Scientist: The target is a bacterial HTH LytTR-type domain-containing protein.

Target sequence: MSSKVLIISNANELVRVKPERIVYVESDGNYSTMVLHDKTEHVFTMNLAHCQQMMEDQLGKEAMTFIRIGKSLIVNRAYIFKINVNKQQLVMSNMEVNQAFTLQASKEALKQLKTLIESEKEGKL

Starting minibinder: NLPPLAQRMFAGFAPVLDLLRALIDRARDAGDTARHQRLMAALDQFFAGMSEALERAFGEEEGKRLKAEFLRRDRARRRRERQ

Computed backbone of the complex, before any changes:
């Protein structure tokens, strides 16, 4: 058994989700919203740093697929389809249901993401 | 796009969320860890109450969708205000 499940609770609910279903997490300071591959959303009262640490604690190495971008986003690198720095646009794609998620981020954040992905070419494959 | 009842409920939720965020930010900035923790718990309870109210009024699936829509609109509004 190689895959893990992320467990998130709030006052009313407990959610169990496989990491491959998570497209991104967005935060506006006091709470975060997790967006899944089917566009459903789950909100929880953690800031983005807490969310990142929770994902690392629960998922171990599988958390490496999740990349923090700027102050407001954590994205699943497996869904990254297109980065357009000048348009401040990040397109995330779910190939299974042919859905696209278009996100906005600062030019600086997108430049850093683009550089990170370009450096992955050194690993070949 | 929203039913009139949902619009009225959103109008009621928005100022409470705005107040909670302001109080949380103030407690964080003051370094008041105990107050900050209590206010974060209050925010959690506020989201739970919002879920229950929307689900009672519109059913479970639509209530969850409307909560997500409210929070999406709140994030968009906050981005415009920071510009």
């Amino acid at each position: 058994m190689s895959s893990k499940v992320l467990i998130i609770s709030n006052a009313n609910e407990l959610v169990r989700v496989k990491p491959e279903r998570i497209v991104y997490v967005e935060s506006d300071g006091n709470y975060s919203t997790m967006v899944l591959h089917d566009k459903t959303e789950h909100v929880f009262t953690m800031n983005l740093a807490h969310c990142q640490q929770m994902m690392e604690d629960q998922l171990g190495k599988e958390a490496m697929t999740f990349i923090r971008i700027g102050k407001s986003l954590i994205v699943n690198r497996a869904y990254i389809f297109k980065i357009n720095v000048n348009k401040q646009q990040l397109v995330m794609s779910n190939m299974e249901v042919n859905q696209a998620f278009t996100l906005q981020a600062s030019k600086e954040a997108l430049k850093q993401l683009k550089t990170l992905i370009e450096s992955e070419k050194e690993g070949k494959l | 796009n929203l039913p009139p009842l949902a619009q009225r409920m959103f109008a009621g939720f928005a100022p409470v969320l705005d107040l909670l965020r302001a109080l949380i930010d103030r407690a964080r900035d003051a370094g008041d860890t105990a107050r900050h923790q209590r206010l974060m718990a209050a925010l959690d309870q506020f989201f739970a109450g919002m879920s229950e109210a929307l689900e009672r009024a519109f059913g479970e699936e639509e209530g969850k969708r409307l909560k997500a829509e409210f929070l999406r609109r709140d994030r968009a509004r906050r981005r415009r205000e920071r510009q």

Colleague: Every structure and outcome here is a computational prediction, and none comes from an assay.

Scientist: In the binder's first helix, Arg21 rests against target Asn30. What does p.Arg21Gln do?

Colleague: It gives a predicted gain and becomes the baseline. Gln21 hydrogen-bonds to Asn30 and its backbone and packs against target Tyr31, while binder Ile24 and Arg28 also reach Asn30. A shorter, neutral amide may fit this polar loop better.

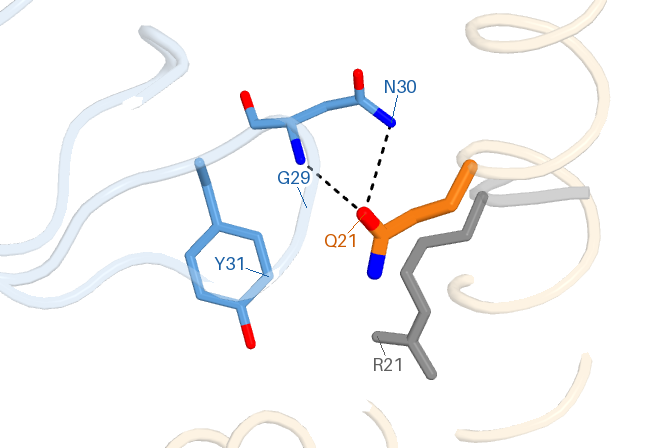
Mutation p.Arg21Gln by Gly29, Asn30 and Tyr31, with the old side chain gray, the new one orange and target residues blue. Throughout, dashed lines are the polar contacts of just the one model drawn; only those that persist from model to model count as bonds in the text.

Scientist: Next is p.Asp25Ile/p.Arg72Lys. Asp25 hydrogen-bonds to target Asn30, and Arg72, in the third helix, forms a salt bridge with target Glu41.

Colleague: The result is a predicted loss. Ile25 cannot hydrogen-bond through its side chain and only grazes Asn30, while Lys72 holds no lasting contact. Either could be responsible.

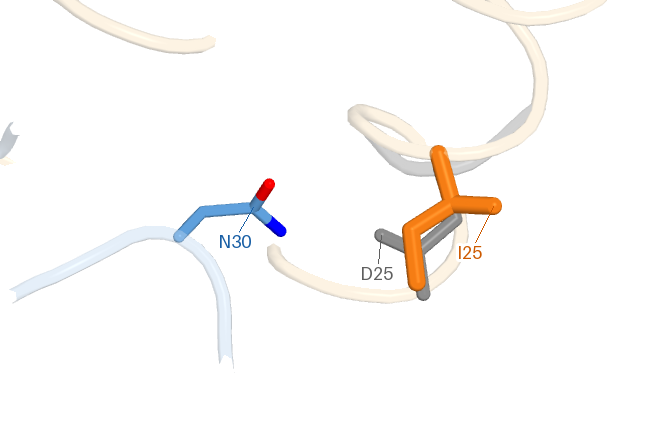
Mutation p.Asp25Ile beside target Asn30.

Scientist: What about p.Asp44Leu/p.Arg72Tyr? Asp44, in the second helix, lies against target Asn10 and Thr45, and Arg72 has that salt bridge.

Colleague: Another predicted loss. Leu44 keeps both neighbors and adds target Asn12, but Tyr72 gives up Glu41. Both failed replacements of Arg72 break that pairing, though neither comes alone.

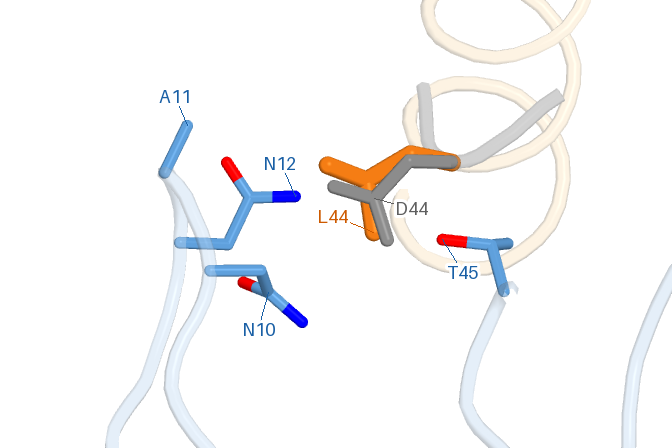
Mutation p.Asp44Leu with target Asn10, Ala11, Asn12 and Thr45.

Scientist: In p.Ile24Thr/p.Arg78His, Ile24 starts out against target Asn30, and Arg78 hydrogen-bonds to the backbone of target Asp28.

Colleague: This variant shows a predicted loss. Both new residues keep those partners, but binder Arg28 lets go of Asn30, and binder Asp74 sits near target Asp28. Repulsion between those acids may contribute.

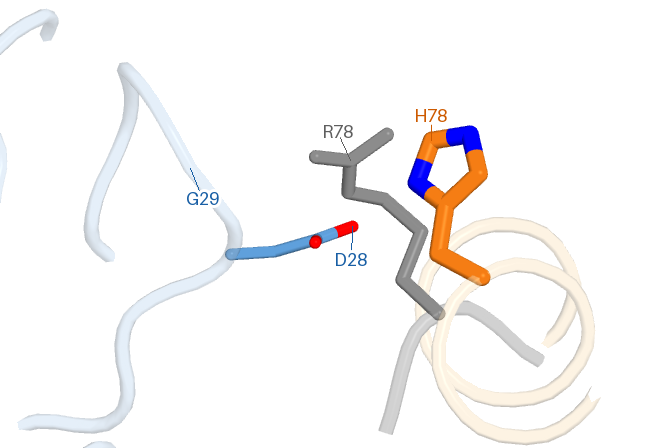
Mutation p.Arg78His near target Asp28 and Gly29.

Scientist: And p.Leu43Phe/p.Arg78Pro? Leu43 packs against target Thr45, and Arg78 holds the Asp28 backbone.

Colleague: The prediction is essentially unchanged, so the baseline stays. Phe43 extends to target Asn30 and Tyr31. Pro78 loses contact, but binder Arg79 takes over the backbone bond, perhaps compensating.

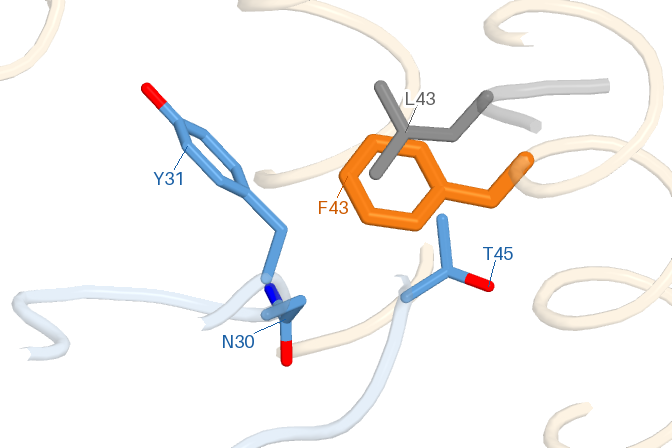
Mutation p.Leu43Phe among target Asn30, Tyr31 and Thr45.

Scientist: Then p.Arg28Lys/p.Leu43Gln, where binder Arg28 hydrogen-bonds to target Asn30 and Leu43 touches target Thr45?

Colleague: That brings a large predicted loss. Lys28 merely brushes the target, while Gln43 hydrogen-bonds to Thr45 and the Asn30 backbone. Those bonds may not repay burying a polar group, although the lysine could share the blame.

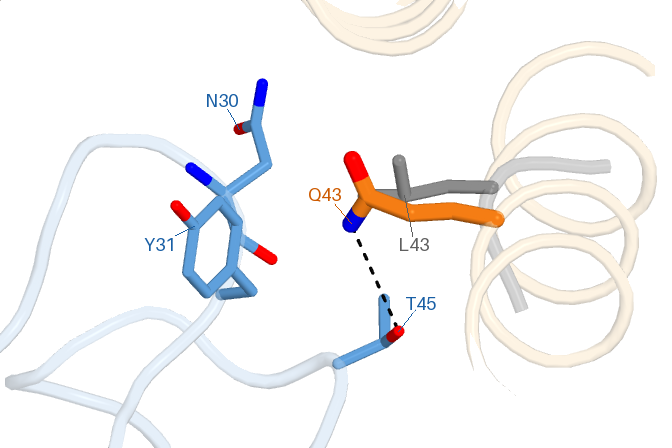
Mutation p.Leu43Gln with target Asn30, Tyr31 and Thr45.

Scientist: In the second helix, Phe47 covers target Tyr31, Val43 and Thr45, while Ala53 has no regular partner. How does p.Phe47Leu/p.Ala53Ser fare?

Colleague: It yields a predicted gain, and both mutations join the baseline. Leu47 touches only Tyr31, and Ser53 stays off the target, so contacts don't explain it. A smaller side chain at 47 might let the helix settle better.

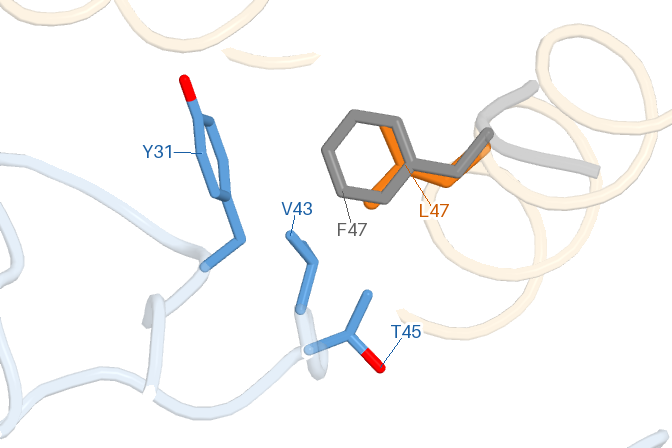
Mutation p.Phe47Leu facing target Tyr31, Val43 and Thr45.

Scientist: What happens with p.Ile24Pro, at the isoleucine that leans on target Asn30?

Colleague: A predicted loss follows. Pro24 hardly reaches Asn30, and binder Arg28 loses its bond there. Proline lacks a backbone NH, so it probably disturbs the first helix too.

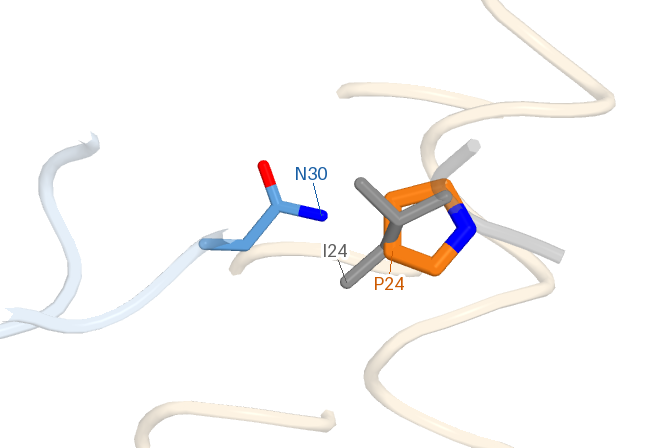
Mutation p.Ile24Pro beside target Asn30.

Scientist: Consider p.Met40Glu/p.Leu71Ile. Met40 packs on target Thr45. Leu71 packs on target Tyr31 and Val43, and its backbone hydrogen-bonds to Tyr31.

Colleague: The predicted loss is large. The packing survives, but that backbone bond goes, as does binder Arg75's salt bridge to target Glu26. Glutamate may be costly to bury, and isoleucine's branching may fit poorly.

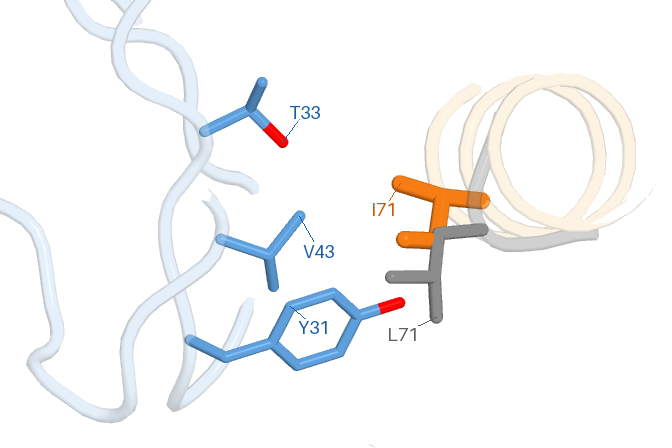
Mutation p.Leu71Ile near target Tyr31, Thr33 and Val43.

Scientist: And p.Leu71Phe/p.Arg82Ala? Leu71 has those same contacts, and Arg82, near the binder's end, pairs with target Asp28.

Colleague: It comes out as a predicted loss. Phe71 still packs but lacks the backbone bond to Tyr31, and Ala82 cannot form a salt bridge. Both changes plausibly matter.

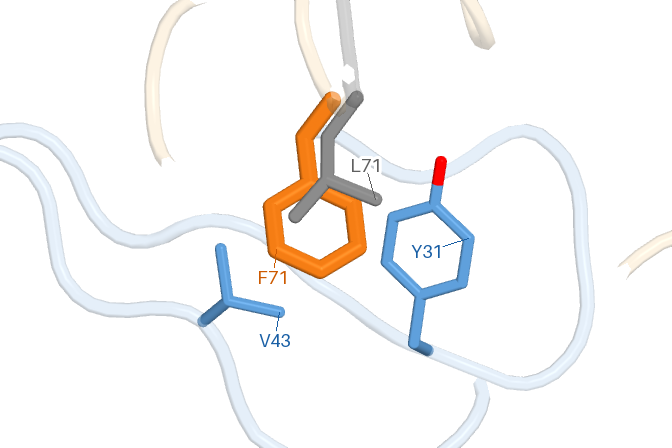
Mutation p.Leu71Phe against target Tyr31 and Val43.

Scientist: In this baseline, Gln21 only skims target Gly29, Asn30 and Tyr31, and Ile24 packs on Asn30. What of p.Gln21Lys/p.Ile24Val?

Colleague: There is a large predicted loss. Lys21 gains a salt bridge to target Asp28, but binder Arg78 loses its bond there, and Val24 scarcely meets Asn30. Lysine may compete for an acid that the third helix already holds.

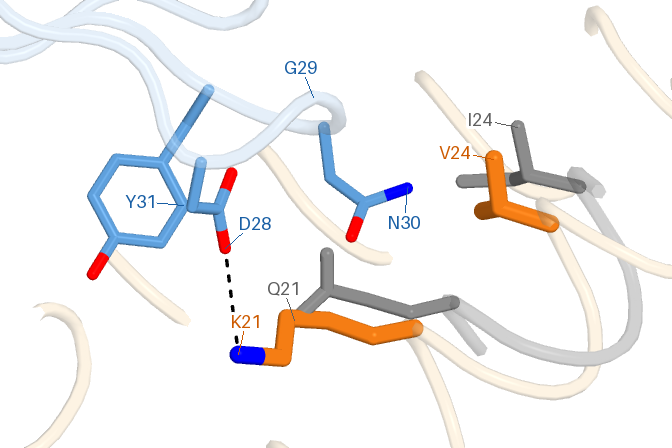
Mutations p.Gln21Lys/p.Ile24Val along target Asp28, Gly29, Asn30 and Tyr31.

Scientist: Now p.Leu71Phe/p.Arg75Trp. Leu71 sits on target Tyr31 and Val43. Arg75 pairs with target Glu26, hydrogen-bonds to Thr33 and touches Tyr31.

Colleague: Here too the predicted loss is large. Phe71 again lacks the backbone bond, and Trp75 lies across target Glu26, Ser27, Asp28 and Tyr31 without arginine's polar links. The drop exceeds that of the other Phe71 variant, suggesting this acidic patch wants a positive charge.

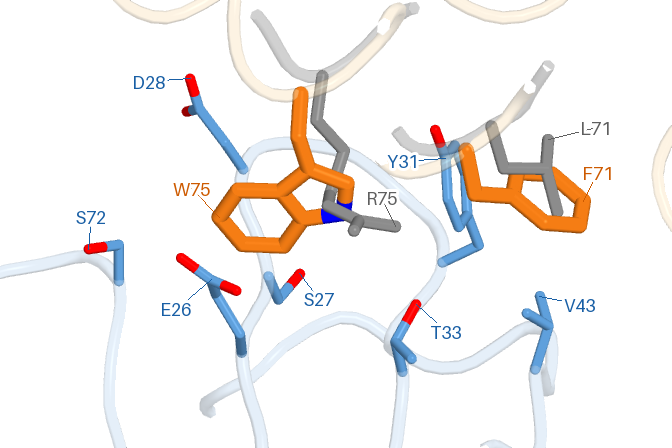
Mutations p.Leu71Phe/p.Arg75Trp with target residues including Glu26, Asp28, Tyr31, Thr33 and Val43.

Scientist: Leu43 now rests on target Asn30 and Thr45. What does p.Leu43Trp do alone?

Colleague: It causes a large predicted loss, and no reliable bound arrangement emerges. Tryptophan is probably too bulky here.

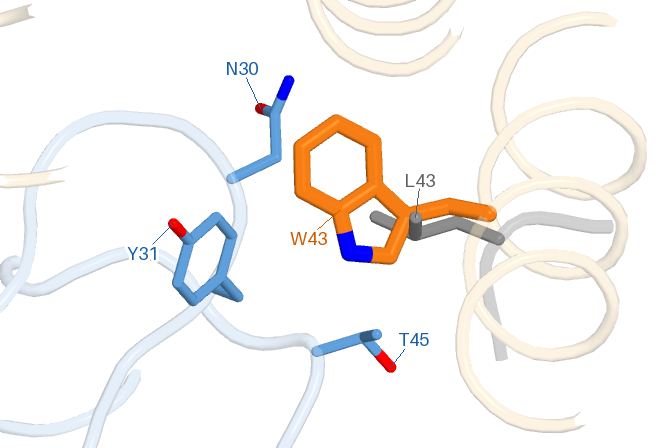
Mutation p.Leu43Trp with target Asn30, Tyr31 and Thr45.

Scientist: How about p.Leu43Tyr/p.Asp44Ser? Besides that leucine, it replaces the aspartate that hydrogen-bonds to target Asn10 and touches Thr45.

Colleague: Again a large predicted loss, with the binder's placement uncertain. Phenylalanine is tolerated at 43 in an earlier pair, so tyrosine's hydroxyl may be unwelcome, or serine may be too short to replace Asp44.

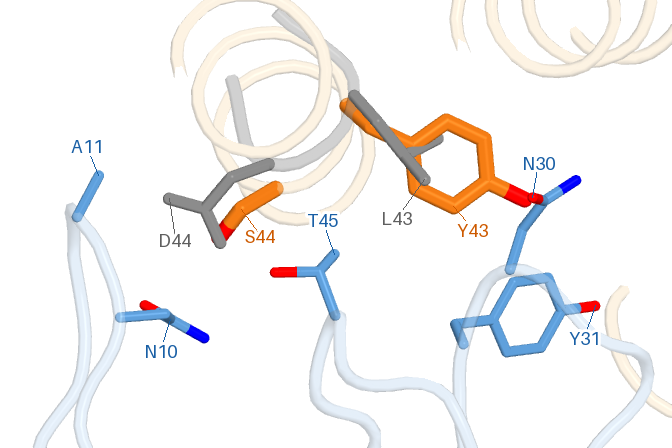
Mutations p.Leu43Tyr/p.Asp44Ser near target Asn10, Ala11, Asn30, Tyr31 and Thr45.

Scientist: Take p.Leu47Ile/p.Arg75His. Both original residues touch target Tyr31, and Arg75 also holds target Glu26 and Thr33.

Colleague: The pair gives a predicted loss. Ile47 adds target Val43. His75 keeps the Thr33 bond and reaches the target Asp28 backbone, but the Glu26 salt bridge disappears, a plausible cost of a mostly neutral side chain.

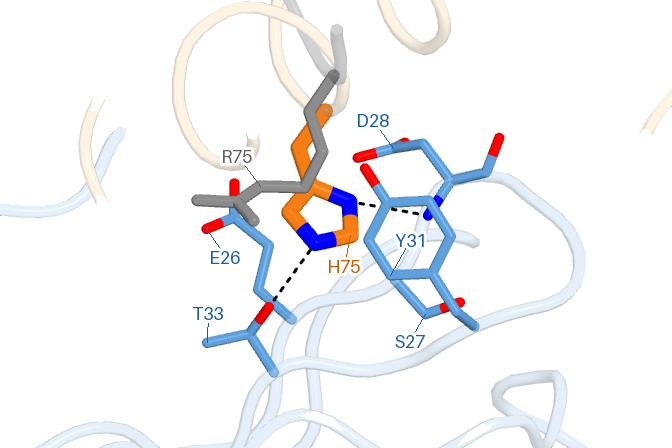
Mutation p.Arg75His among target Glu26, Ser27, Asp28, Tyr31 and Thr33.

Scientist: What does p.Asp25Lys do to the aspartate that hydrogen-bonds to target Asn30?

Colleague: On its own, it produces a large predicted loss. Lys25 finds no stable partner. Together with the isoleucine variant, this suggests that Asn30 favors a short hydrogen-bond acceptor here.

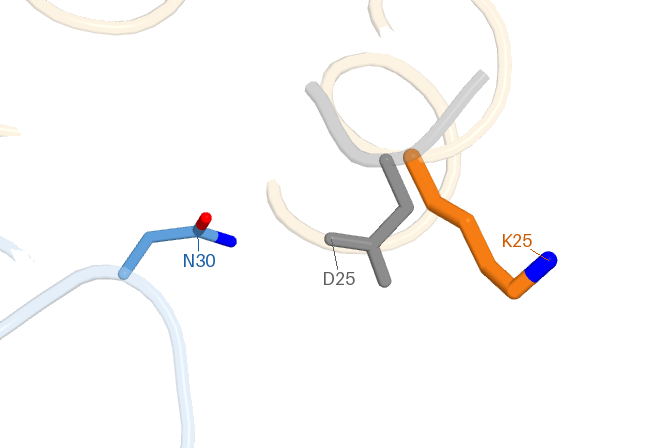
Mutation p.Asp25Lys beside target Asn30.

Scientist: In p.Gln21Tyr/p.Arg79Gln, Gln21 starts by skimming the target's Asn30 loop, while Arg79 bridges to target Glu26 and Asp28.

Colleague: The outcome is a large predicted loss, without a dependable model of the complex. Tyrosine might crowd the loop, and glutamine removes a charge that serves two acids.

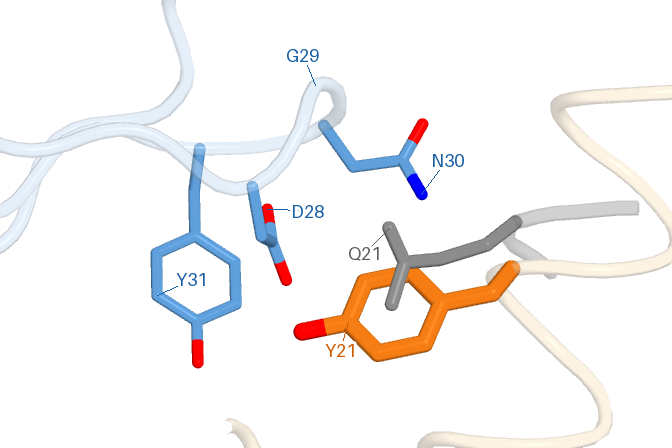
Mutation p.Gln21Tyr by target Asp28, Gly29, Asn30 and Tyr31.

Scientist: Binder Arg26, in the first helix, has no consistent target contact. What about p.Arg26Glu?

Colleague: The prediction hardly moves, and the baseline stands. The glutamate also stays clear of the target, which probably explains why reversing the charge is tolerated.

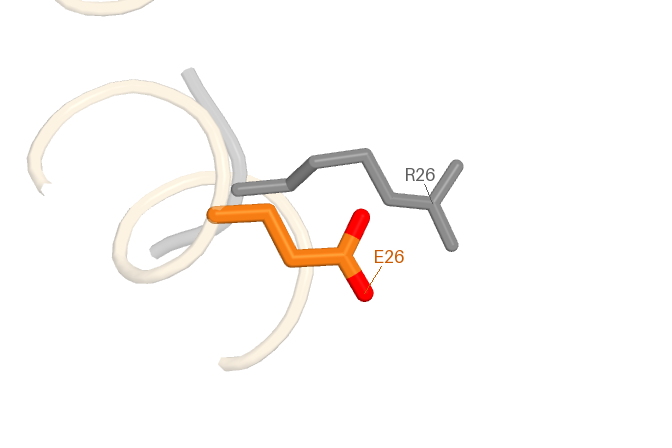
Mutation p.Arg26Glu, with no target residue near enough to draw.

Scientist: And p.Asn1His/p.Lys67Phe? Asn1 is off the interface, and Lys67, in the third helix, packs against target Val43.

Colleague: A predicted gain makes this the baseline. His1 stays away, and Phe67 only brushes Val43. Binder Met40 reaches target Asn30, and binder Asp44 shifts its hydrogen bond from target Asn10 to the Ala11 backbone. Those shifts also appear in variants that don't improve, so the contacts leave the gain unexplained.

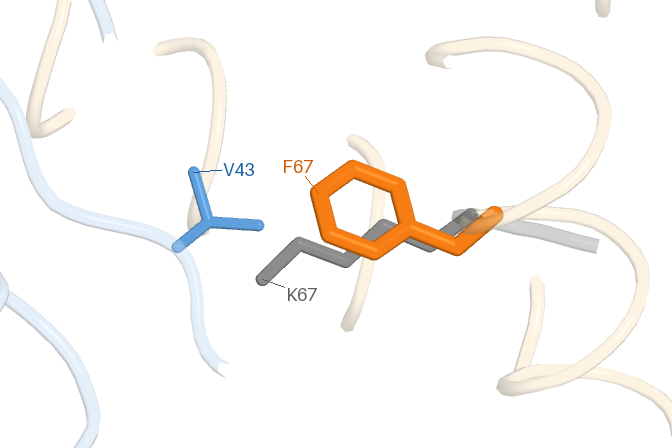
Mutation p.Lys67Phe near target Val43.

Scientist: Which design is best overall?

Colleague: That one, carrying p.Asn1His/p.Arg21Gln/p.Phe47Leu/p.Ala53Ser/p.Lys67Phe. It shows a large predicted gain over the start, with a confidently modelled interface.

Final sequence: HLPPLAQRMFAGFAPVLDLLQALIDRARDAGDTARHQRLMAALDQFLAGMSESLERAFGEEEGKRLFAEFLRRDRARRRRERQ

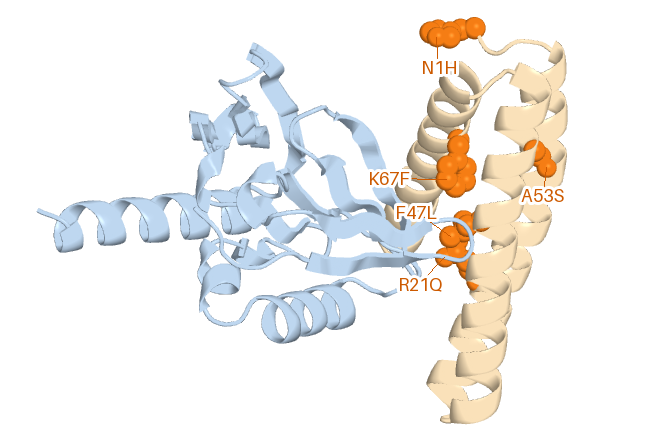
The final complex, with the target pale blue, the binder pale orange and side chains that differ from the start as orange spheres.

Scientist: So what does this target want from a binder?

Colleague: Around target Asn30, the predictions favor glutamine at binder position 21, isoleucine at 24 and aspartate at 25. Over target Tyr31, Val43 and Thr45, they favor moderately sized nonpolar side chains: Met40 and leucines at 43, 47 and 71. Beside these, binder Asp44 meets target Asn10 and Ala11. Target Glu26 and Asp28 are best matched by the third helix's arginines, especially 75, 79 and 82, while 78 looks more replaceable.

The predictions disfavor proline at 24, lysine at 25 and tryptophan at 43. From paired mutations, and so less certainly, they also argue against polar side chains at 40 or 43, lysine or tyrosine at 21, reshaping Leu71 and giving up the arginines' salt bridges. Added contacts alone do not reliably bring a predicted gain.